The target is a bacterial MoaD/ThiS family protein.

Target sequence: MKVLLNHPVRELDIPGPKRVKDLLQELALLPESVLVVRGDDLVTEDDTLRDNDRVEIRPVMSGGQGKSGRLGGRRVGRV

Starting antibody Fv, numbered sequentially along each chain: VH: QVQLVQSGAEVKKPGSSVKVSCKASGGIDDITYVHWVRQAPGQGLEWIGRIFLYTMTINYNQKFKGRATITADKSTSTAYMELSSLRSEDTAVYYCARMIYGQKNLLEYWGQGTLVTVSS VL: QIQLTQSPSSLSASVGDRVTITCSASSSVLSFYWYQQKPGKAPKAWIYYPSKLASGVPSRFSGSGSGTDYTLTISSLQPEDFATYYCQQAGEDRDTFGGGTKVEIK

Co-folded model of the target and the binder:
Amino acid sequence: MKVLLNHPVRELDIPGPKRVKDLLQELALLPESVLVVRGDDLVTEDDTLRDNDRVEIRPVMSGGQGKSGRLGGRRVGRV
Amino acid sequence: QVQLVQSGAEVKKPGSSVKVSCKASGGIDDITYVHWVRQAPGQGLEWIGRIFLYTMTINYNQKFKGRATITADKSTSTAYMELSSLRSEDTAVYYCARMIYGQKNLLEYWGQGTLVTVSS
Amino acid sequence: QIQLTQSPSSLSASVGDRVTITCSASSSVLSFYWYQQKPGKAPKAWIYYPSKLASGVPSRFSGSGSGTDYTLTISSLQPEDFATYYCQQAGEDRDTFGGGTKVEIK
Repeated sequence: MKVLLNHPVRELDIPGPKRVKDLLQELALLPESVLVVRGDDLVTEDDTLRDNDRVEIRPVMSGGQGKSGRLGGRRVGRV
Repeated sequence: QVQLVQSGAEVKKPGSSVKVSCKASGGIDDITYVHWVRQAPGQGLEWIGRIFLYTMTINYNQKFKGRATITADKSTSTAYMELSSLRSEDTAVYYCARMIYGQKNLLEYWGQGTLVTVSS
Repeated sequence: QIQLTQSPSSLSASVGDRVTITCSASSSVLSFYWYQQKPGKAPKAWIYYPSKLASGVPSRFSGSGSGTDYTLTISSLQPEDFATYYCQQAGEDRDTFGGGTKVEIK
């Protein structure tokens, strides 16, 4: 499976099938610190990732880093 | 070209430890797995464990947890497997194997094997 | 823990024979591989995703299966095919190998 990381930005080719929690353990990532996206869908720790999946792991952002992105009634962009 | 070169054969006494090395000559990506597999004389393949070199995360076969220690040194492109409290049934050829970075998720490259003989 | 049972453990066959080897998993697996090993040599990658041939593997080899039951077939056995074949699963945190099937000349 193709796994896109963001710290630093990098694409890995990791063998599947693998549960999300096992992938995160192997990547040394805390489940509470990241969001895992399979294609366009958020997935949970117990979901299974398959060998042909495209996976993105995003950090969970705190308010201190995103404080200007939601002001003035503007829509939150999807990314 | 990538070659996996293992350390030489060893003769050990029961109760001792052995450390087998596996060097990737020709370079290694930090996005790689190194697996350790053994084969006792006349027997099948037995998976010991693997190390993911990107994070240095290690997974062991439960049978070997507590006796096997897998390590690596990225600066020398060398992985290691140490087996402690050796017994005669640990007599085997020990292989390192790696998965190539890309679309294939199988053990495509194997070292030449290291014979470890445990005898009194 | 997933256990793999290969059948048969050995077989004798003649050049030109059709040979089928089976591997059964104790529970469903999603990734499945085959290796060929000749005496005194390290194993070679042979079949992956249970039907794709590794580089250099002759087209007389095929793989099939899903879930718990997998097969390796040689359509017309050649002299160079006498070897031991191992299955492997990677459906959990641990890899598991089958016990092997030795293919011998009759």

All structures and binding effects described here are computed, not measured.

In the first round's variant, heavy-chain Y33->R, binding is predicted to be weaker than in the starting design. The tyrosine, in CDR-H1, lies against target I14, P15 and E26 and forms a hydrogen bond to E26. With arginine, the model finds no reliable placement for the antibody. Arginine could in principle pair with the glutamate, so the result suggests that a favorable charge cannot replace the ring. The starting sequence remains the working design.

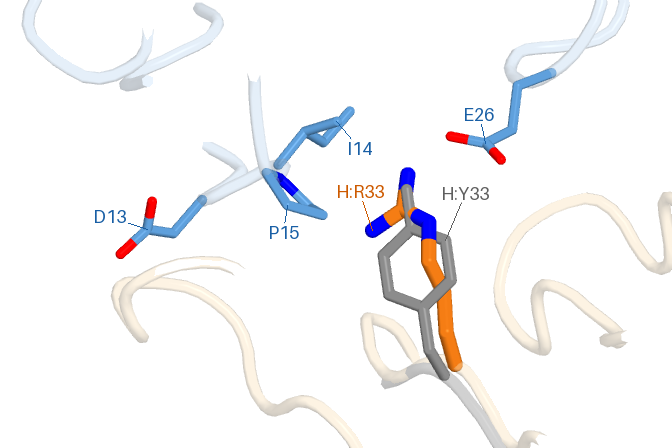
Heavy-chain Y33->R is laid onto the earlier pose, with the old side chain gray, the new one orange and target D13, I14, P15 and E26 blue. Dashes in these pictures mark polar contacts in a single prediction; a bond that most other predictions lack is treated as absent in the text.

With heavy-chain I31->V introduced in round two, predicted affinity falls. This CDR-H1 isoleucine rests against target L12, whereas the valine variant has no well-defined bound structure. Valine is one carbon shorter and may reach the leucine less well.

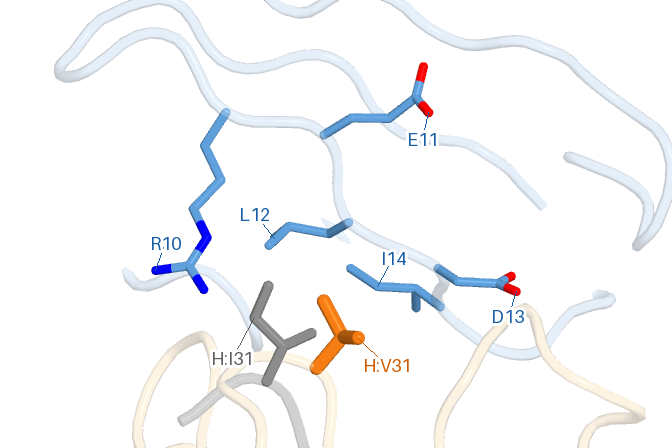
Heavy-chain I31->V is overlaid on the earlier pose beside target residues R10 through I14.

Round three's substitution, heavy-chain F52->L, is predicted to compromise affinity. The phenylalanine, in CDR-H2, contacts target I14 and E26, and the complex becomes uncertain without it. Leucine is also hydrophobic, which suggests that the size or flat shape of the ring matters here.

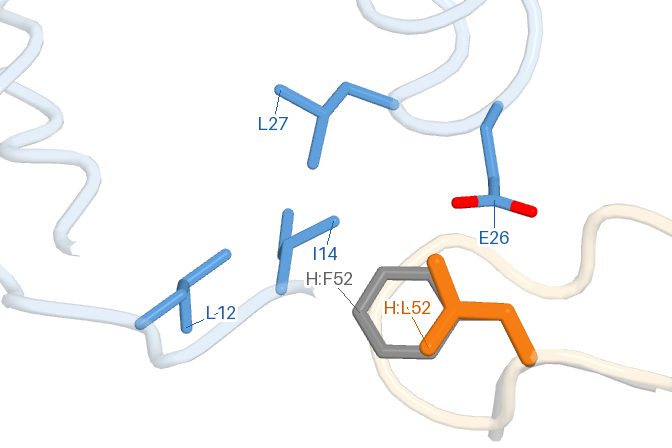
Heavy-chain F52->L is placed on the earlier pose with target L12, I14, E26 and L27.

In round four, the heavy-chain T57->N/G102->H variant is expected to bind more weakly than the working design. T57, in CDR-H2, touches target Q25 and E26 and hydrogen-bonds to the E26 backbone, while G102, in CDR-H3, only grazes target D13. The variant cannot be positioned with confidence. Asparagine lacks threonine's branching near the backbone, and histidine adds bulk where there is no side chain, so either could be responsible.

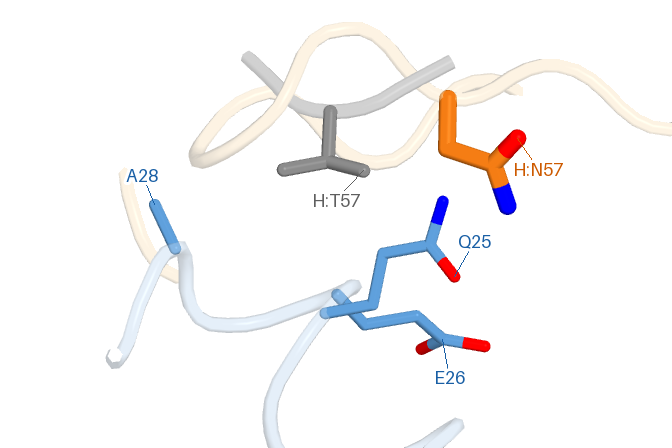
Heavy-chain T57->N is shown with target Q25, E26 and A28.

Round five introduces heavy-chain Y33->I, and computed affinity drops. No dependable arrangement replaces the tyrosine's contacts with target I14, P15 and E26. Isoleucine offers a nonpolar surface without a ring or a hydroxyl, and that is apparently insufficient.

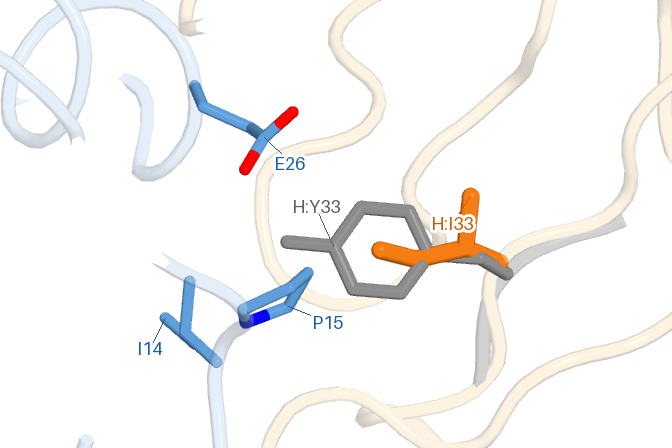
Heavy-chain Y33->I is superimposed on the earlier pose near target I14, P15 and E26.

The heavy-chain T57->V/light-chain E92->S pair of round six greatly boosts predicted affinity. Valine resembles threonine in shape but has a methyl in place of the hydroxyl. It gives up the hydrogen bond to the backbone of target E26, keeps the packing against Q25 and E26, and also reaches A28. In CDR-L3, E92 has no persistent partner on the target, whereas the serine brushes D22. Light-chain L30 also gains a contact with target K18.

The valine may fit this surface better, and removing a glutamate may ease repulsion from the acidic target D22. Their contributions cannot be separated, and both substitutions enter the working design.

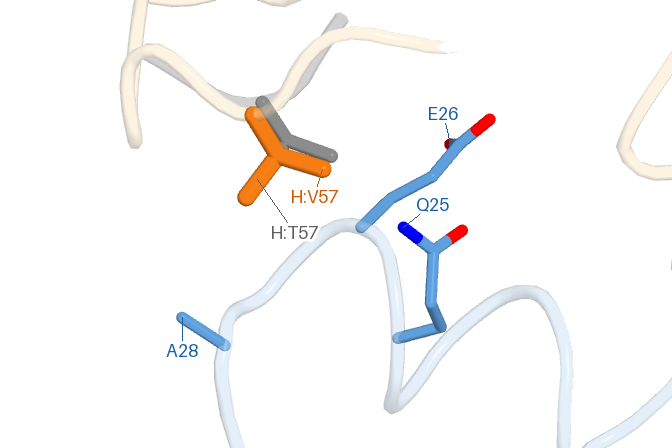
Heavy-chain T57->V appears beside target Q25, E26 and A28.

In round seven's light-chain D93->A variant, modelled binding is about as strong as in the working design. This CDR-L3 aspartate lies close to the like charge of target D22 in the starting complex, but by now it makes only a glancing contact, as does alanine. There may be little repulsion left to relieve. A new hydrogen bond from light-chain Y49 to the backbone of target G16 brings no evident benefit, and the aspartate stays.

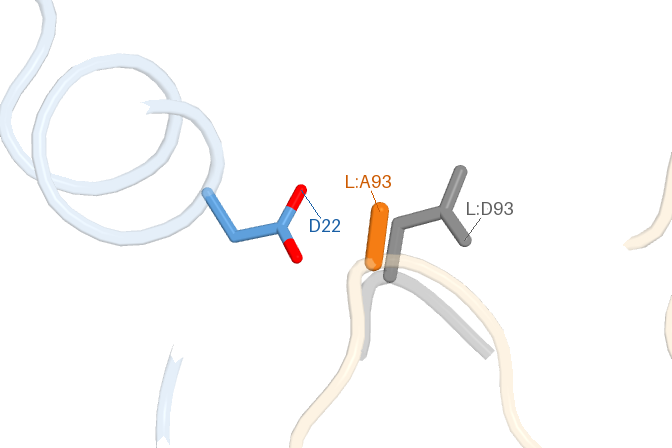
Light-chain D93->A is shown next to target D22.

With light-chain R94->T introduced in round eight, predicted affinity rises. Neither residue at this CDR-L3 position maintains contact with the target, so the contacts do not explain the gain. An indirect effect on loop shape or charge is possible. The threonine is carried forward.

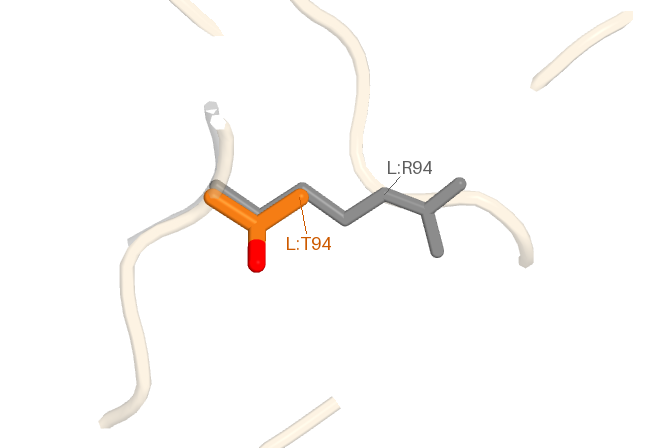
Light-chain R94->T is shown with no target residue near enough to draw.

Round nine's heavy-chain T32->V substitution improves computed affinity. The CDR-H1 threonine has no lasting target contact, but valine settles against target P15, whose nonpolar ring plausibly suits a methyl better than a hydroxyl.

Nearby contacts change as well. Heavy-chain Y33 gains a hydrogen bond to target K18, heavy-chain F52 reaches target L27, and heavy-chain Y54 exchanges target L5 and R10 for I14. Heavy-chain I31 loses its contact with target L12. The benefit may therefore reflect a wider adjustment of the two loops. The valine joins the working design.

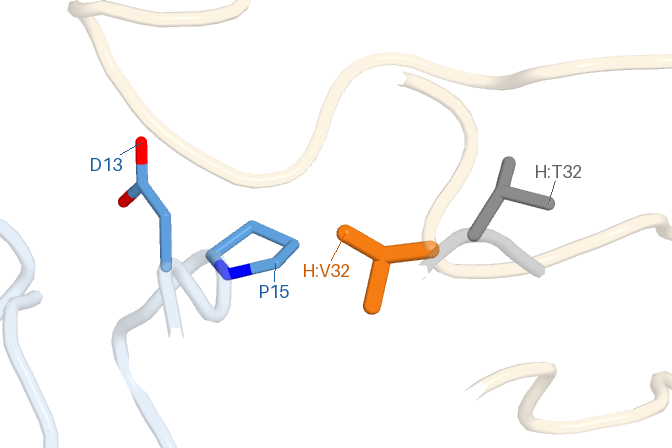
Heavy-chain T32->V is drawn with target D13 and P15.

In round ten, the heavy-chain N59->Y variant is predicted to bind far more weakly than the working design. The CDR-H2 asparagine hydrogen-bonds to target Q25. Tyrosine instead presses against Q25 and E26, and the antibody shifts on the target. New contacts form, including one between heavy-chain Y101 and target D13, but heavy-chain V32 leaves target P15 and heavy-chain Y54 leaves target I14. The larger ring seems to be accommodated at the expense of more useful packing elsewhere.

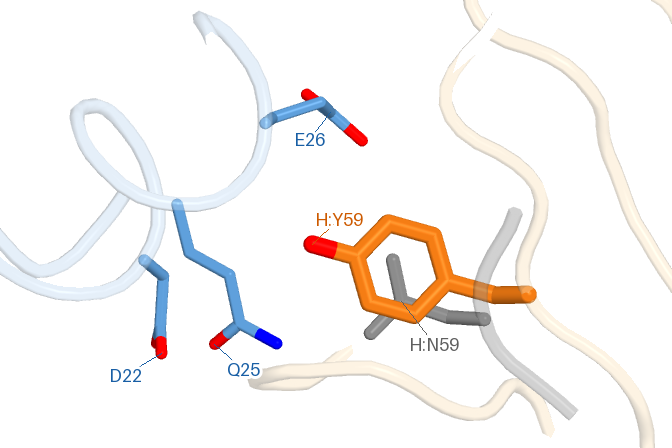
Heavy-chain N59->Y is shown with target D22, Q25 and E26.

With heavy-chain R50->T/light-chain G91->K introduced in round eleven, expected affinity falls sharply. R50, in CDR-H2, forms a salt bridge with target E26 despite lying near the positive target K18, and threonine makes no stable contact in its place. In CDR-L3, G91 skims target P17, K18, R19 and D22, whereas lysine puts a positive charge near R19.

The antibody again moves, losing the heavy-chain V32 contact with target P15, the heavy-chain Y54 contact with target I14 and the heavy-chain Y33 bond to target K18. Both the lost attraction and the added repulsion are plausible causes.

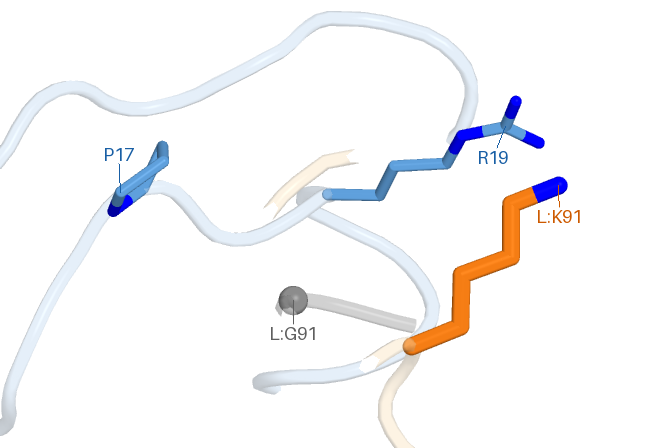
Light-chain G91->K appears with target P17 and R19.

Round twelve's heavy-chain Y33->R/F52->N pair severely compromises predicted affinity. In the working design, these two rings together cover target I14, P15, E26 and L27, and the tyrosine hydrogen-bonds to K18 and E26. Replacing both with polar, nonaromatic side chains leaves no credible bound structure. This agrees with the earlier single substitutions at these positions, although it does not show how the loss is divided.

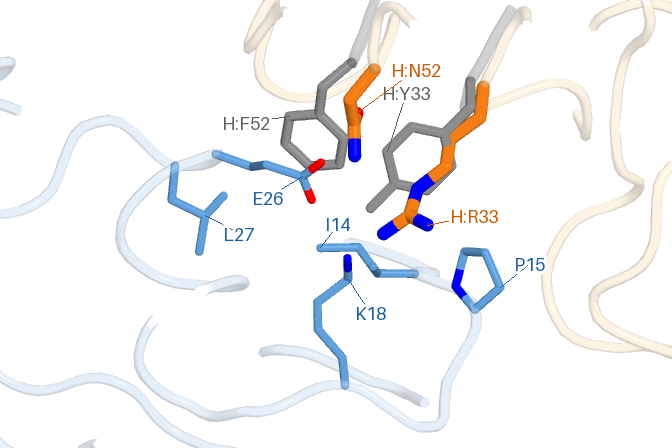
Heavy-chain Y33->R/F52->N is laid onto the earlier pose with target I14, P15, K18, E26 and L27.

In the heavy-chain F52->I/light-chain Y49->F variant of round thirteen, computed binding is much weaker than in the working design. The original phenylalanine meets target I14, E26 and L27, and the CDR-L2 tyrosine leans on target P17. The variant's contacts are too uncertain to describe. Isoleucine, like leucine, may be a poor substitute for the flat ring, but the loss of the light-chain hydroxyl is not tested separately.

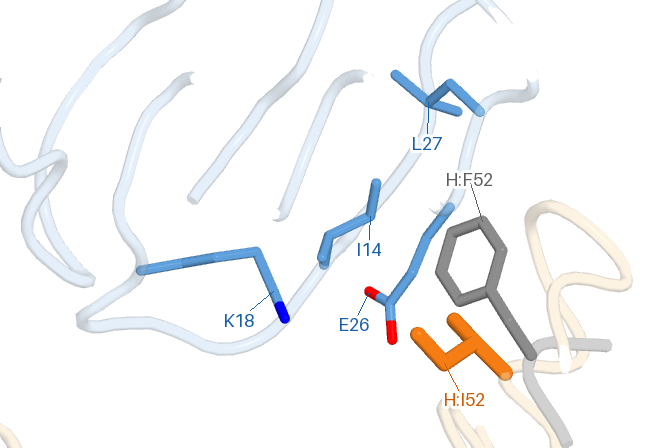
Heavy-chain F52->I is overlaid on the earlier pose with target I14, K18, E26 and L27.

Round fourteen introduces heavy-chain Y33->F/light-chain S92->D, and predicted affinity drops steeply. No reliable complex emerges. Phenylalanine preserves the ring that lies against target P15 and E26 but lacks the hydroxyl for hydrogen bonding to K18 and E26. Aspartate restores a negative charge where serine lightly touches target R19 and D22. The hydroxyl may be important, the acid may be repelled by D22, or both effects may operate.

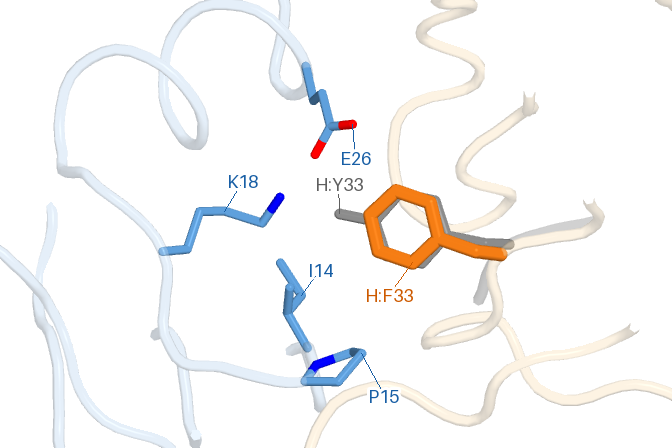
Heavy-chain Y33->F is placed on the earlier pose near target I14, P15, K18 and E26.

The light-chain Y49->P substitution of round fifteen leaves modelled affinity about the same. Tyrosine contacts target P17, while proline has no regular contact with the target. That so drastic a change is tolerated suggests that this tyrosine contributes little, perhaps because light-chain L30 and S31 also cover target P17. The working design keeps the tyrosine.

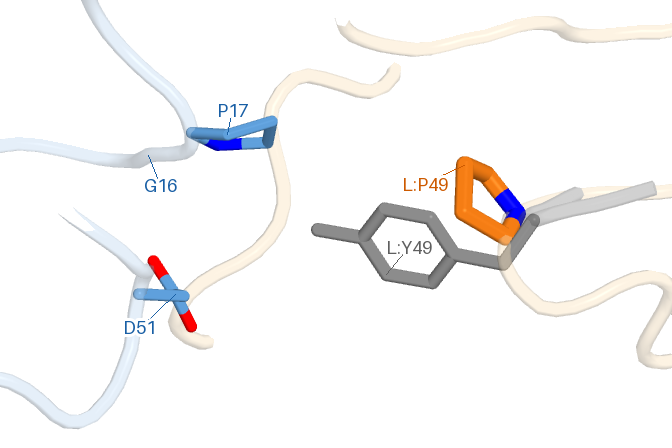
Light-chain Y49->P is shown with target G16, P17 and D51.

In round sixteen's heavy-chain F52->H/light-chain Y49->M variant, binding is expected to be far weaker than in the working design. The phenylalanine's packing against target I14, E26 and L27 and the tyrosine's against P17 give way to an unresolved interface. Histidine is aromatic, but smaller and more polar than phenylalanine. The tolerance of proline at light-chain position 49 makes the heavy-chain change the likelier cause, although neither substitution is tested alone.

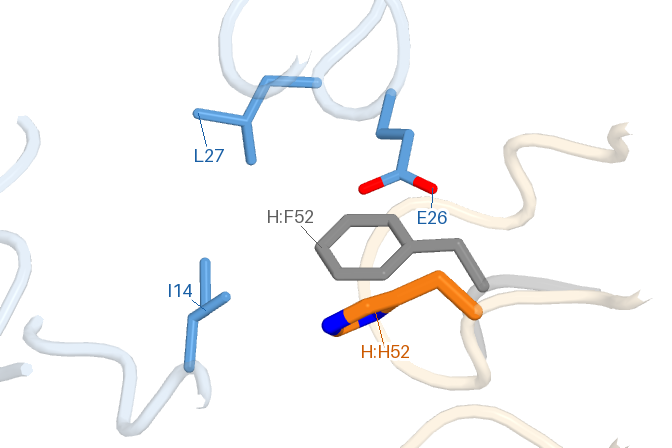
Heavy-chain F52->H is superimposed on the earlier pose beside target I14, E26 and L27.

With heavy-chain N59->H introduced in round seventeen, computed affinity falls. Histidine keeps a hydrogen bond to target Q25 and adds both a hydrogen bond and packing with E26. Light-chain Y49 gains the same two kinds of contact with target D51. These additions do not account for the decline. Taken with the tyrosine variant, the result suggests that a ring suits this position less well than a compact amide.

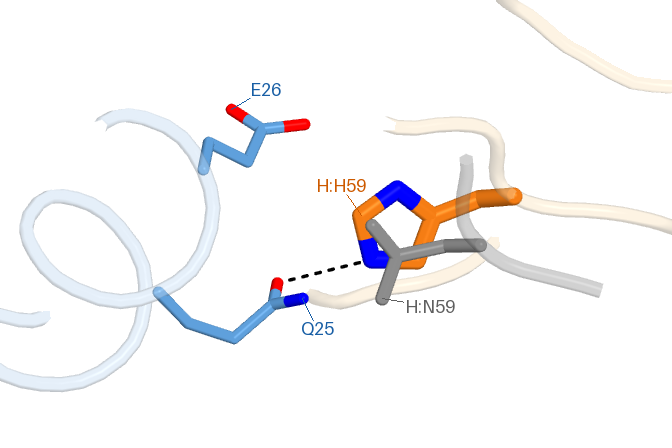
Heavy-chain N59->H is drawn beside target Q25 and E26.

Round eighteen's heavy-chain T55->D substitution greatly reduces predicted affinity. This CDR-H2 threonine hydrogen-bonds to the backbone of target E26 and rests against L27, whereas the aspartate variant has no trustworthy placement. A charged aspartate cannot donate a hydrogen bond through its side chain, and it is probably unfavorable beside a glutamate and a leucine.

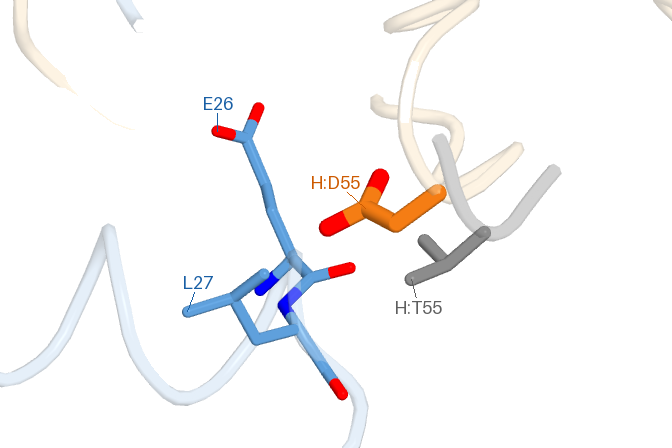
Heavy-chain T55->D is laid onto the earlier pose with target E26 and L27.

The best design overall is the working design from round nine, which carries heavy-chain T32->V/T57->V and light-chain E92->S/R94->T. It is predicted to bind far more strongly than the starting design, and its interface is modelled with confidence.

Final sequence: VH: QVQLVQSGAEVKKPGSSVKVSCKASGGIDDIVYVHWVRQAPGQGLEWIGRIFLYTMVINYNQKFKGRATITADKSTSTAYMELSSLRSEDTAVYYCARMIYGQKNLLEYWGQGTLVTVSS VL: QIQLTQSPSSLSASVGDRVTITCSASSSVLSFYWYQQKPGKAPKAWIYYPSKLASGVPSRFSGSGSGTDYTLTISSLQPEDFATYYCQQAGSDTDTFGGGTKVEIK

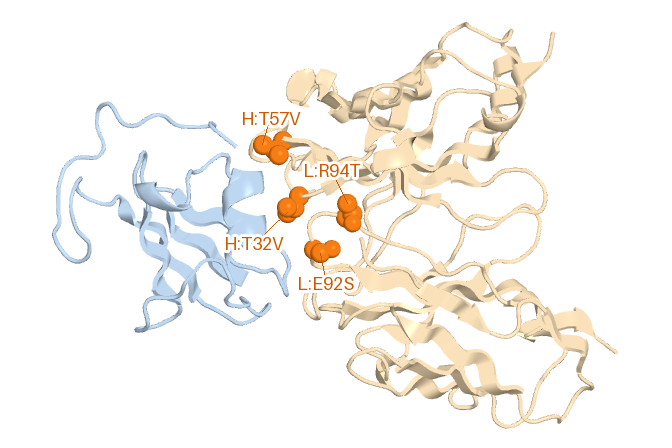
The whole final complex is shown with the target pale blue, the binder pale orange and the side chains that differ from the start as orange spheres.

The predictions favor a binder that covers target L12, I14, P15 and L27 with aromatic and nonpolar side chains while supplying polar partners to target E26. On the heavy chain, this means a tyrosine at 33 for packing and hydrogen bonding, a phenylalanine at 52 for its broad nonpolar ring, and a small, neutral hydrogen-bond donor, threonine, at 55. Valine is preferred at heavy-chain 32, against target P15, and asparagine at heavy-chain 59, facing target Q25. The favored interface also includes the heavy-chain R50 salt bridge and packing by heavy-chain Y54, V57 and Y101, although none of these is tested alone.

The light chain covers target P17, with latitude at position 49, and the best design has small, neutral residues at light-chain 92 and 94. The predictions argue against replacing the rings at heavy-chain 33 and 52, putting an acid at heavy-chain 55 or a ring at heavy-chain 59, and, at least in the starting design, shortening heavy-chain I31. On the less certain evidence of paired substitutions, they also disfavor giving up the salt bridge to target E26 or placing like charges near target R19 and D22.